Target, a bacterial DUF3820 family protein: MQENGLNPQLLKDLVKMQMPFGKYKGRILCDLPVSYLEWFDAKGYPDGKLGMLLQTMHVIKINGLEDLLKPLKR

Starting nanobody, numbered straight along the chain: QVQLQESGGGLVQAGGSLRLSCAASGRTSSIKIVGWFRQAPGTEREFVAAIIWFVGLPYYADSVKGRFTISIDKAKNTVYLQMNSLKPEDTAVYYCAATTRISSPYNYDYWGQGTQVTVSS

Backbone model:
Amino acid sequence: MQENGLNPQLLKDLVKMQMPFGKYKGRILCDLPVSYLEWFDAKGYPDGKLGMLLQTMHVIKINGLEDLLKPLKR
Amino acid sequence: QVQLQESGGGLVQAGGSLRLSCAASGRTSSIKIVGWFRQAPGTEREFVAAIIWFVGLPYYADSVKGRFTISIDKAKNTVYLQMNSLKPEDTAVYYCAATTRISSPYNYDYWGQGTQVTVSS
Repeated sequence: MQENGLNPQLLKDLVKMQMPFGKYKGRILCDLPVSYLEWFDAKGYPDGKLGMLLQTMHVIKINGLEDLLKPLKR
Repeated sequence: QVQLQESGGGLVQAGGSLRLSCAASGRTSSIKIVGWFRQAPGTEREFVAAIIWFVGLPYYADSVKGRFTISIDKAKNTVYLQMNSLKPEDTAVYYCAATTRISSPYNYDYWGQGTQVTVSS
């Protein structure tokens, strides 16, 4: 039940899925401000898929990797 | 609290291939990113490639794109760097590094000892 390697759907979710609650409810996950992601990093990310997506988006923003998401935006 | 051990370095002819391994041990559940860096004598250490541990998303320096592939086997806590189409300019000591924090992009917390890669003409 462990995933190995990149899950392409995970990255598509970053550019299509909306934040389901909170200050930025309805905002696409890849458009969340880095300050909001830093707040989650400090207090703890949600469990499960949303938390994994938020952590991934945080890494992408901090490392300047947003160009990796451009091909997935449609 | 994370230990890294590289292997797979050696001497290879230009145009050849090598595969480096980086075995991680200790509190590997805290790892966020694993990267490869290299340093040739008289130069500064430079970024080669990295992978986001928990999703397997790779990214590369421009100088190695299309030639090098980073991958991960989470069951073995091991990161690989497949180096193809090697050039003499790739000659360096290659270091595996890991970070448990995502707040600083090139400030990795844990480093291996390095493995020498030598590419002859």

Every structure and every verdict on binding below was computed by a model that judges predicted interfaces; nothing here was measured.

### Mutant 1: R101S

R101S changed a CDR3 residue of the starting nanobody, which was the first reference. Here is the call for it: predicted binding was far down. Arg101 had no lasting contact with the target, and with Ser101 the model no longer settled on a pose it trusted. The edit swapped a long, charged side chain for a small, neutral one, but the contacts don't show why that mattered so much. The reference was unchanged.

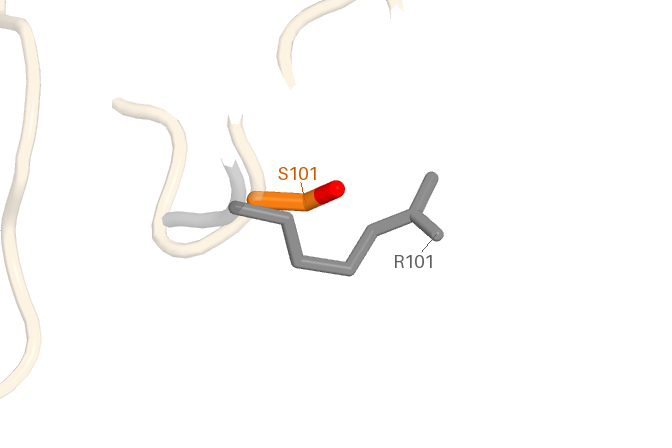
Close-up of R101S, with the old side chain in gray and the new one in orange; no target residue, which would be blue, is close enough to be drawn. These views use one predicted model apiece and draw its polar contacts as dashes; only those that persist from model to model count as bonds in the text.

### Mutant 2: L57K

L57K, in CDR2, was predicted to bind the target far less avidly than the reference. Leu57 had been buried against four greasy target residues, Leu6, Leu11, Ile60 and Leu68. With Lys57 the model lost its confident pose. A likely reason is that a positive charge has no suitable partner among those side chains. The starting nanobody stayed the reference.

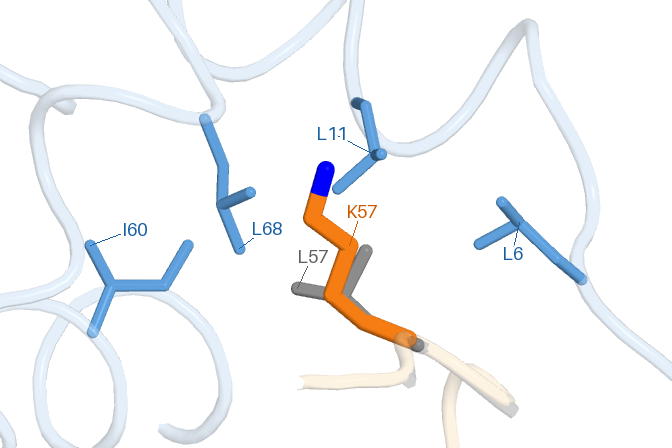
Close-up of L57K, laid onto the earlier design's pose, with target residues Leu6, Leu11, Ile60 and Leu68.

### Mutant 3: K32Y

With K32Y in CDR1, the binder's engagement with the target was expected to be severely impaired. Lys32 had made a hydrogen bond to target Gln55; with Tyr32 no reliable pose came back. Tyrosine is also polar, but it is bulkier, aromatic and uncharged, and it probably could not stand in for lysine here. The reference did not change.

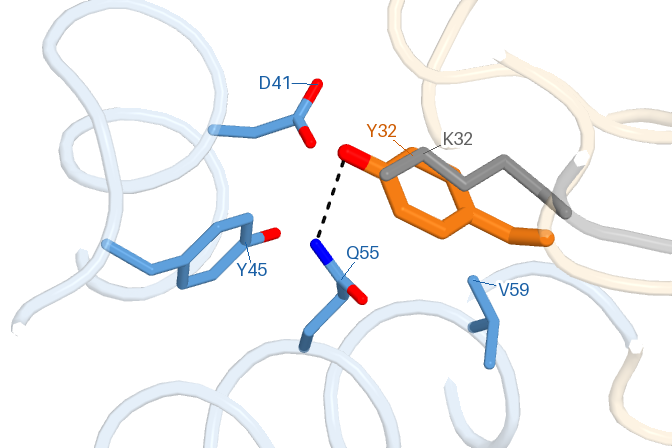
Close-up of K32Y with target residues Asp41, Tyr45, Gln55 and Val59.

### Mutant 4: P58I

When introduced into CDR2 of the reference, P58I was predicted to impair binding badly. Pro58 had only grazed target Leu68, and the pose with Ile58 could not be trusted. So slight a contact doesn't explain so large a drop, and the cause stays open. The starting nanobody was kept.

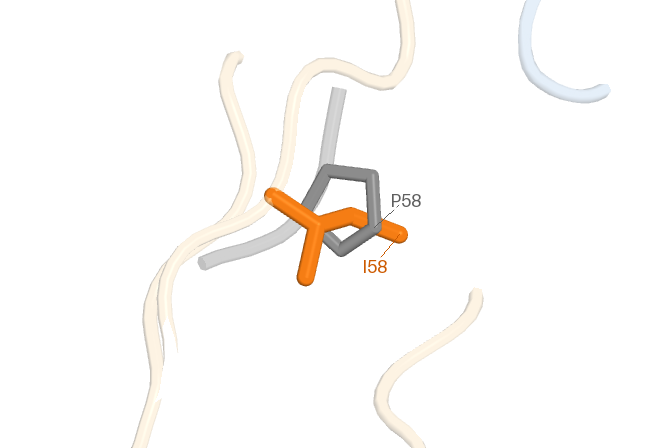
Close-up of P58I, laid onto the earlier design's pose; no target residue is close enough to be drawn.

### Mutant 5: I102F and P105D

This mutant carried two CDR3 edits, I102F and P105D. In terms of predicted binding, the pair was a large step backward from the reference. Ile102 had rested on target His58 and Val59, and Pro105 on target Ile62 and Asn63; neither new residue was placed with confidence. The negative charge of Asp105 beside Ile62 may have hurt, but the edits came together and the blame can't be divided. The reference stood.

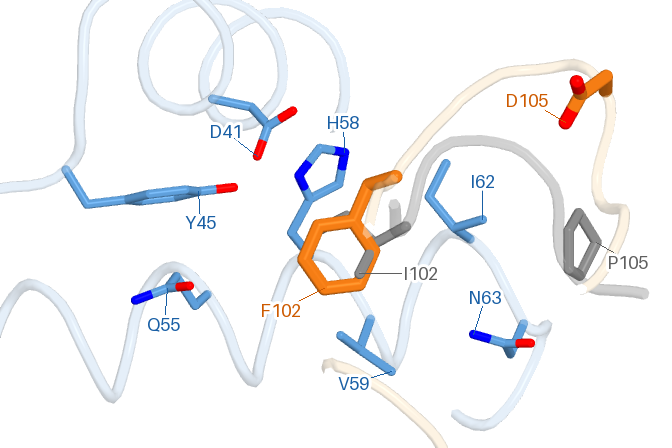
Close-up of I102F and P105D, laid onto the earlier design's pose, with target residues Asp41, Tyr45, Gln55, His58, Val59, Ile62 and Asn63.

### Mutant 6: N107Y

Here is the call for N107Y, another CDR3 edit: predicted binding was up, and the mutant became the new reference. Neither Asn107 nor Tyr107 held a steady contact with the target. The differences lay elsewhere: the binder's Lys32 now also lay against target Val59, Ile52 moved from Val59 to Ile60, and Phe54 gained Leu10 while giving up Gln55 and Thr56. The edit may have acted indirectly, though the contacts don't show how.

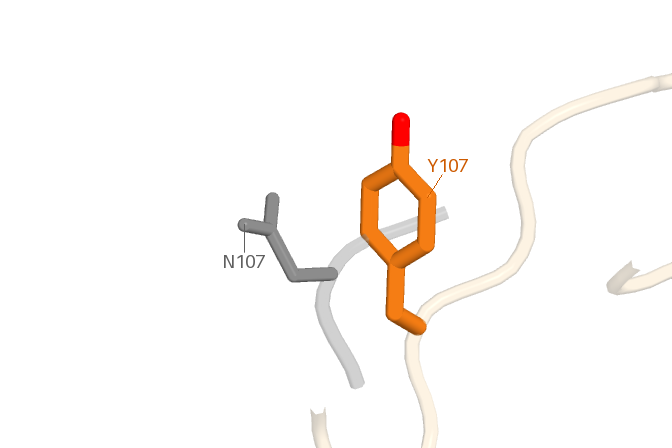
Close-up of N107Y; no target residue is close enough to be drawn.

### Mutant 7: I51L and F54V

I51L and F54V, both in CDR2, were added to the N107Y reference. The double mutant was predicted to bind far less avidly than that reference. Ile51 had no steady contact, while Phe54 sat on target Leu10, Met52 and Leu53. The model found no pose it could stand behind. Valine is much smaller than phenylalanine and may have left that greasy patch poorly filled, but I51L was never tried alone. Both edits were dropped.

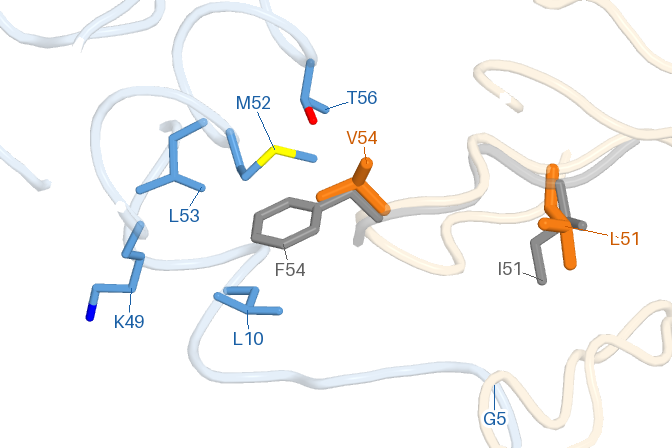
Close-up of F54V and I51L, laid onto the earlier design's pose, with target residues Gly5, Leu10, Lys49, Met52, Leu53 and Thr56.

### Mutant 8: Y106G

With Y106G in CDR3, the binder's engagement with the target was expected to be enhanced. This is surprising on its face: Tyr106 had made two hydrogen bonds to target Asn63, one from its backbone and one from its side chain to the target's backbone, whereas Gly106 only brushed Asn63. The listed contacts don't account for the gain. Y106G joined N107Y in the reference.

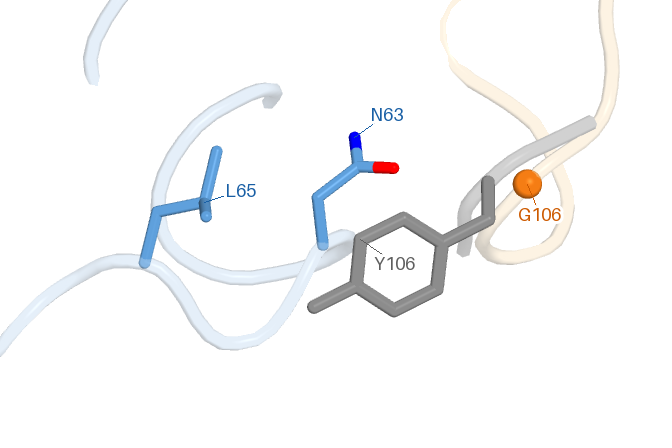
Close-up of Y106G with target residues Asn63 and Leu65.

### Mutant 9: F54W

When introduced into the new reference, F54W was predicted to impair binding, though the model still produced a pose. Phe54 had covered target Leu10, Met52 and Leu53. Trp54 kept only Met52, adding Gln55, Thr56 and Val59, with a hydrogen bond to Thr56. The whole pose shifted, and the binder's Lys32 lost both its hydrogen bond to Gln55 and its contact with Val59. Tryptophan's extra bulk was probably too much for the old arrangement. Phe54 was retained.

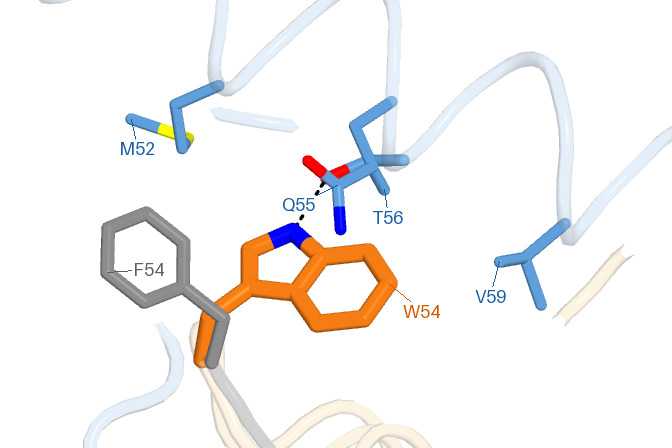
Close-up of F54W, with the old binder laid onto the new pose, and target residues Met52, Gln55, Thr56 and Val59.

### Mutant 10: V55E and G56T

V55E and G56T were neighboring edits in CDR2. In terms of predicted binding, the pair was a large step backward from the reference. Val55 had rested on target Leu10, Leu11 and Thr56, with a backbone-to-backbone hydrogen bond to Asn7; Gly56 merely skimmed Gly5 and Leu6. No dependable pose survived. Glutamate's charge is a poor match for the two leucines, which may be the reason, but this mutant alone could not clear G56T. The reference remained N107Y plus Y106G.

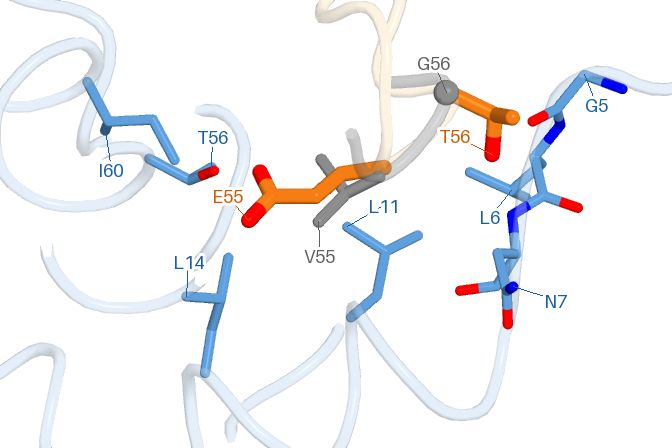
Close-up of V55E and G56T, laid onto the earlier design's pose, with target residues Gly5, Leu6, Asn7, Leu11, Leu14, Thr56 and Ile60.

### Mutant 11: K32Y, on the newer reference

Here is the call for K32Y, now tested beside Tyr107 and Gly106: predicted binding was far down, as it had been in the starting nanobody. By this point Lys32 both hydrogen-bonded to target Gln55 and lay along Val59. Tyr32 again left the model without a trustworthy pose, so the changed background had not made the aromatic ring acceptable. Lys32 stayed.

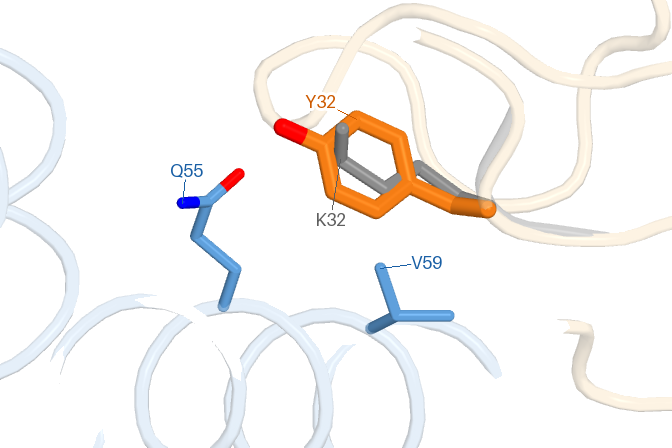
Close-up of K32Y, laid onto the earlier design's pose, with target residues Gln55 and Val59.

### Mutant 12: F54Y and T99Q

F54Y in CDR2 and T99Q in CDR3 went in together, and the mutant was predicted to bind more avidly than the reference. Tyr54 kept all of Phe54's partners, target Leu10, Met52 and Leu53. Gln99 lightly touched Asn63, where Thr99 had reached nothing, and the binder's framework Ser71 came to rest on Asn4. Tyrosine probably suited the site because it keeps the aromatic ring at nearly the same size. Which edit brought the gain is unknown. Both were carried forward, alongside N107Y and Y106G.

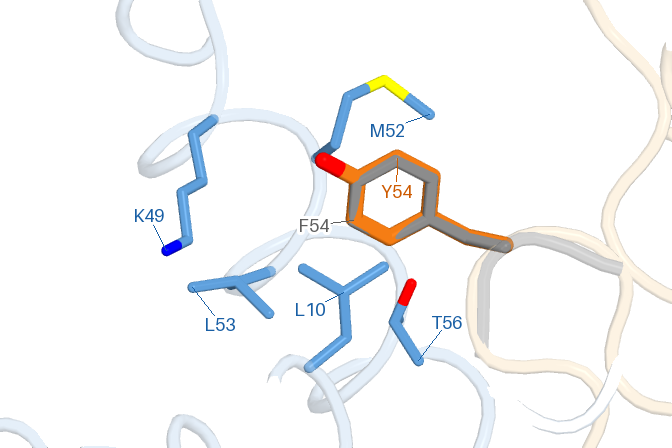
Close-up of F54Y with target residues Leu10, Lys49, Met52, Leu53 and Thr56.

### Mutant 13: I33V

With I33V in CDR1, the binder's engagement with the target was expected to be preserved. Ile33 had packed against target Val59; Val33 only skirted Val59 and Asn63. Small trades followed: the binder's Ile52 gained Val59 and Gln99 gained a hydrogen bond to Asn63, while Pro105 lost Ile62. Valine is just slightly smaller and still greasy, which may be why the change was tolerated. With no gain predicted, Ile33 was kept.

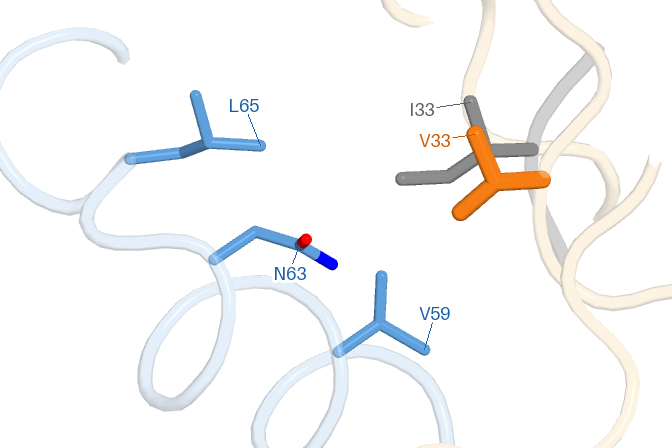
Close-up of I33V with target residues Val59, Asn63 and Leu65.

### Mutant 14: I52A

When introduced into CDR2 of the reference, I52A was predicted to impair binding severely. Ile52 had leaned on target Ile60, and with Ala52 the confident pose was gone. Alanine is also greasy but much smaller, so lost bulk is the likely culprit. The reference was unchanged.

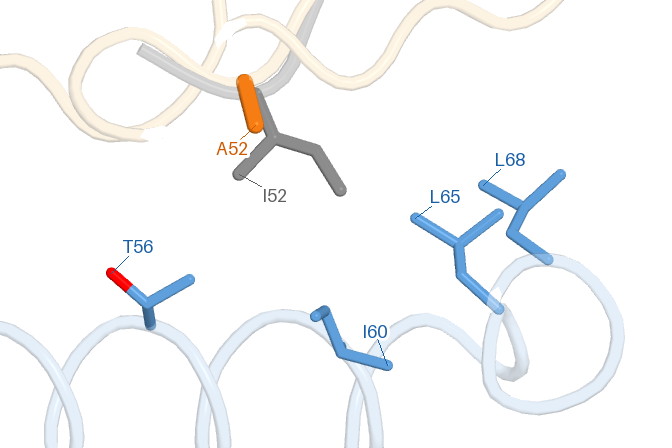
Close-up of I52A, laid onto the earlier design's pose, with target residues Thr56, Ile60, Leu65 and Leu68.

### Mutant 15: K32I

In terms of predicted binding, K32I was a step backward from the reference, though not the collapse seen with K32Y. Ile32 kept the contact with target Val59 but could not replace the hydrogen bond from Lys32 to Gln55. Losing that polar link may explain the drop. Lys32 held its place.

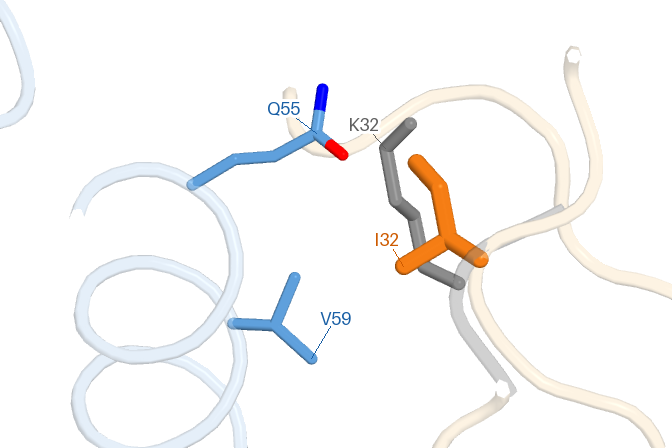
Close-up of K32I with target residues Gln55 and Val59.

### Mutant 16: G56R

Here is the call for G56R in CDR2: predicted binding was flat. Arg56 touched target Asn4, Gly5 and Leu6 only lightly, much as Gly56 had touched the last two. Around it, Lys32 lost its hydrogen bond to Gln55, and Val55 lost both its backbone link to Asn7 and its contact with Leu10; Gln99 gained a hydrogen bond to Asn63. The large charged side chain seems to have found no strong partner. Gly56 was kept.

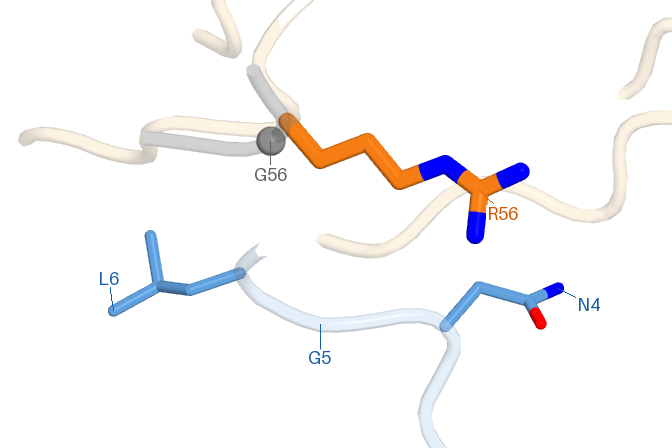
Close-up of G56R with target residues Asn4, Gly5 and Leu6.

### Mutant 17: V55N

V55N, in CDR2, was predicted to bind the target far less avidly than the reference. Val55 had sat on target Leu10, Leu11 and Thr56; with Asn55 the model had no pose it trusted. Asparagine is not much larger than valine but is polar, so polarity beside the leucines is the likely problem. Val55 stayed.

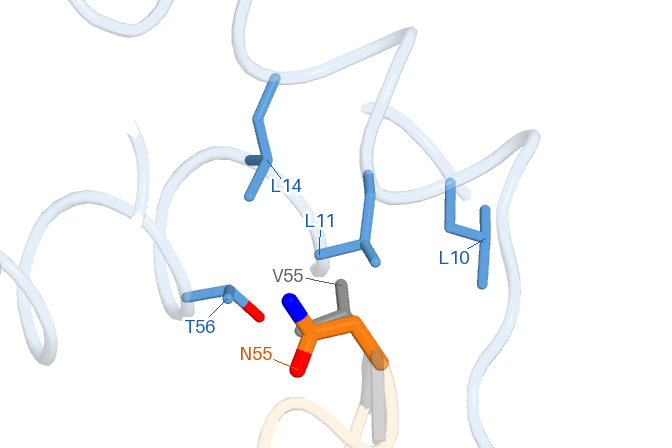
Close-up of V55N, laid onto the earlier design's pose, with target residues Leu10, Leu11, Leu14 and Thr56.

### Mutant 18: I51Y

With I51Y in CDR2, the binder's engagement with the target was expected to be severely impaired. Ile51 had just grazed target Asn4, and no credible pose emerged with Tyr51. The added bulk may not have been accommodated, but so faint a contact offers little explanation. The reference stood.

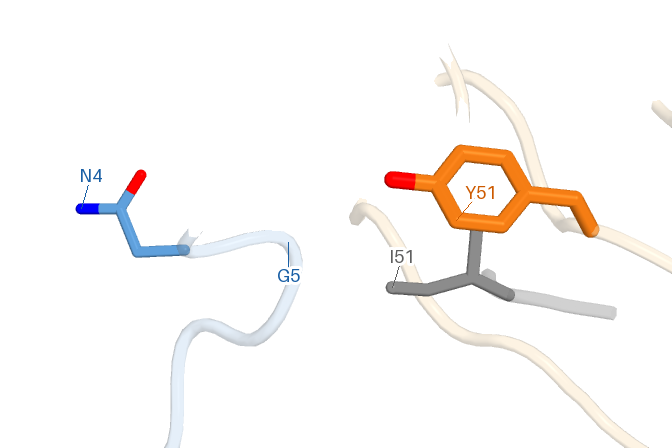
Close-up of I51Y with target residues Asn4 and Gly5.

### The best design and what the target wants

The best design was the mutant 12 binder, carrying F54Y, T99Q, Y106G and N107Y. It was predicted to bind far better than the starting nanobody, with a confident pose.

Final nanobody: QVQLQESGGGLVQAGGSLRLSCAASGRTSSIKIVGWFRQAPGTEREFVAAIIWYVGLPYYADSVKGRFTISIDKAKNTVYLQMNSLKPEDTAVYYCAAQTRISSPGYYDYWGQGTQVTVSS

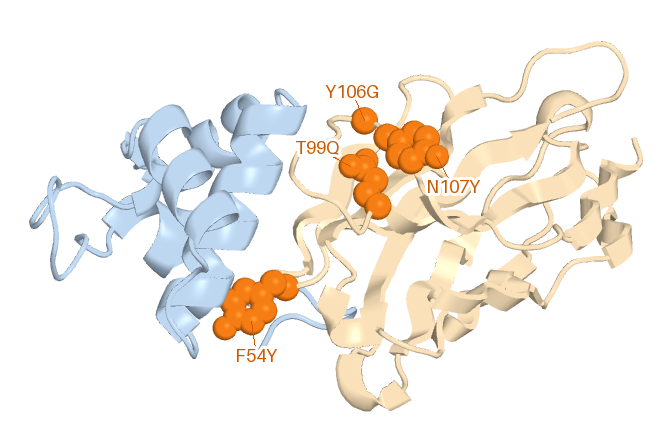
The whole final complex, with the target in pale blue, the binder in pale orange, and the side chains that differ from the start as orange spheres.

The predictions favor a greasy CDR2 surface against the target's helices. Position 55 wants a small greasy side chain such as valine beside Leu10 and Leu11; asparagine failed alone, and glutamate failed alongside G56T. Position 57 wants leucine, not lysine. Position 52 needs more bulk than alanine. Position 54 favors a phenylalanine-sized ring over Leu10, Met52 and Leu53: tyrosine was accepted, tryptophan was worse, and valine failed in a double mutant.

In CDR1, lysine is the best choice seen at position 32, where it can reach Gln55 and Val59; isoleucine cost binding and tyrosine cost far more. Position 33 accepts isoleucine or valine. In CDR3, Ile102 and Pro105 are best left alone, though they were only tested together. Tyr107 and Gly106 were each favored for reasons the contacts don't reveal.

Finally, little contact does not mean freedom to change. Arg101, Pro58 and Ile51 barely met the target, if at all, yet R101S, P58I and I51Y were each predicted to be very costly, while Gly56 tolerated arginine.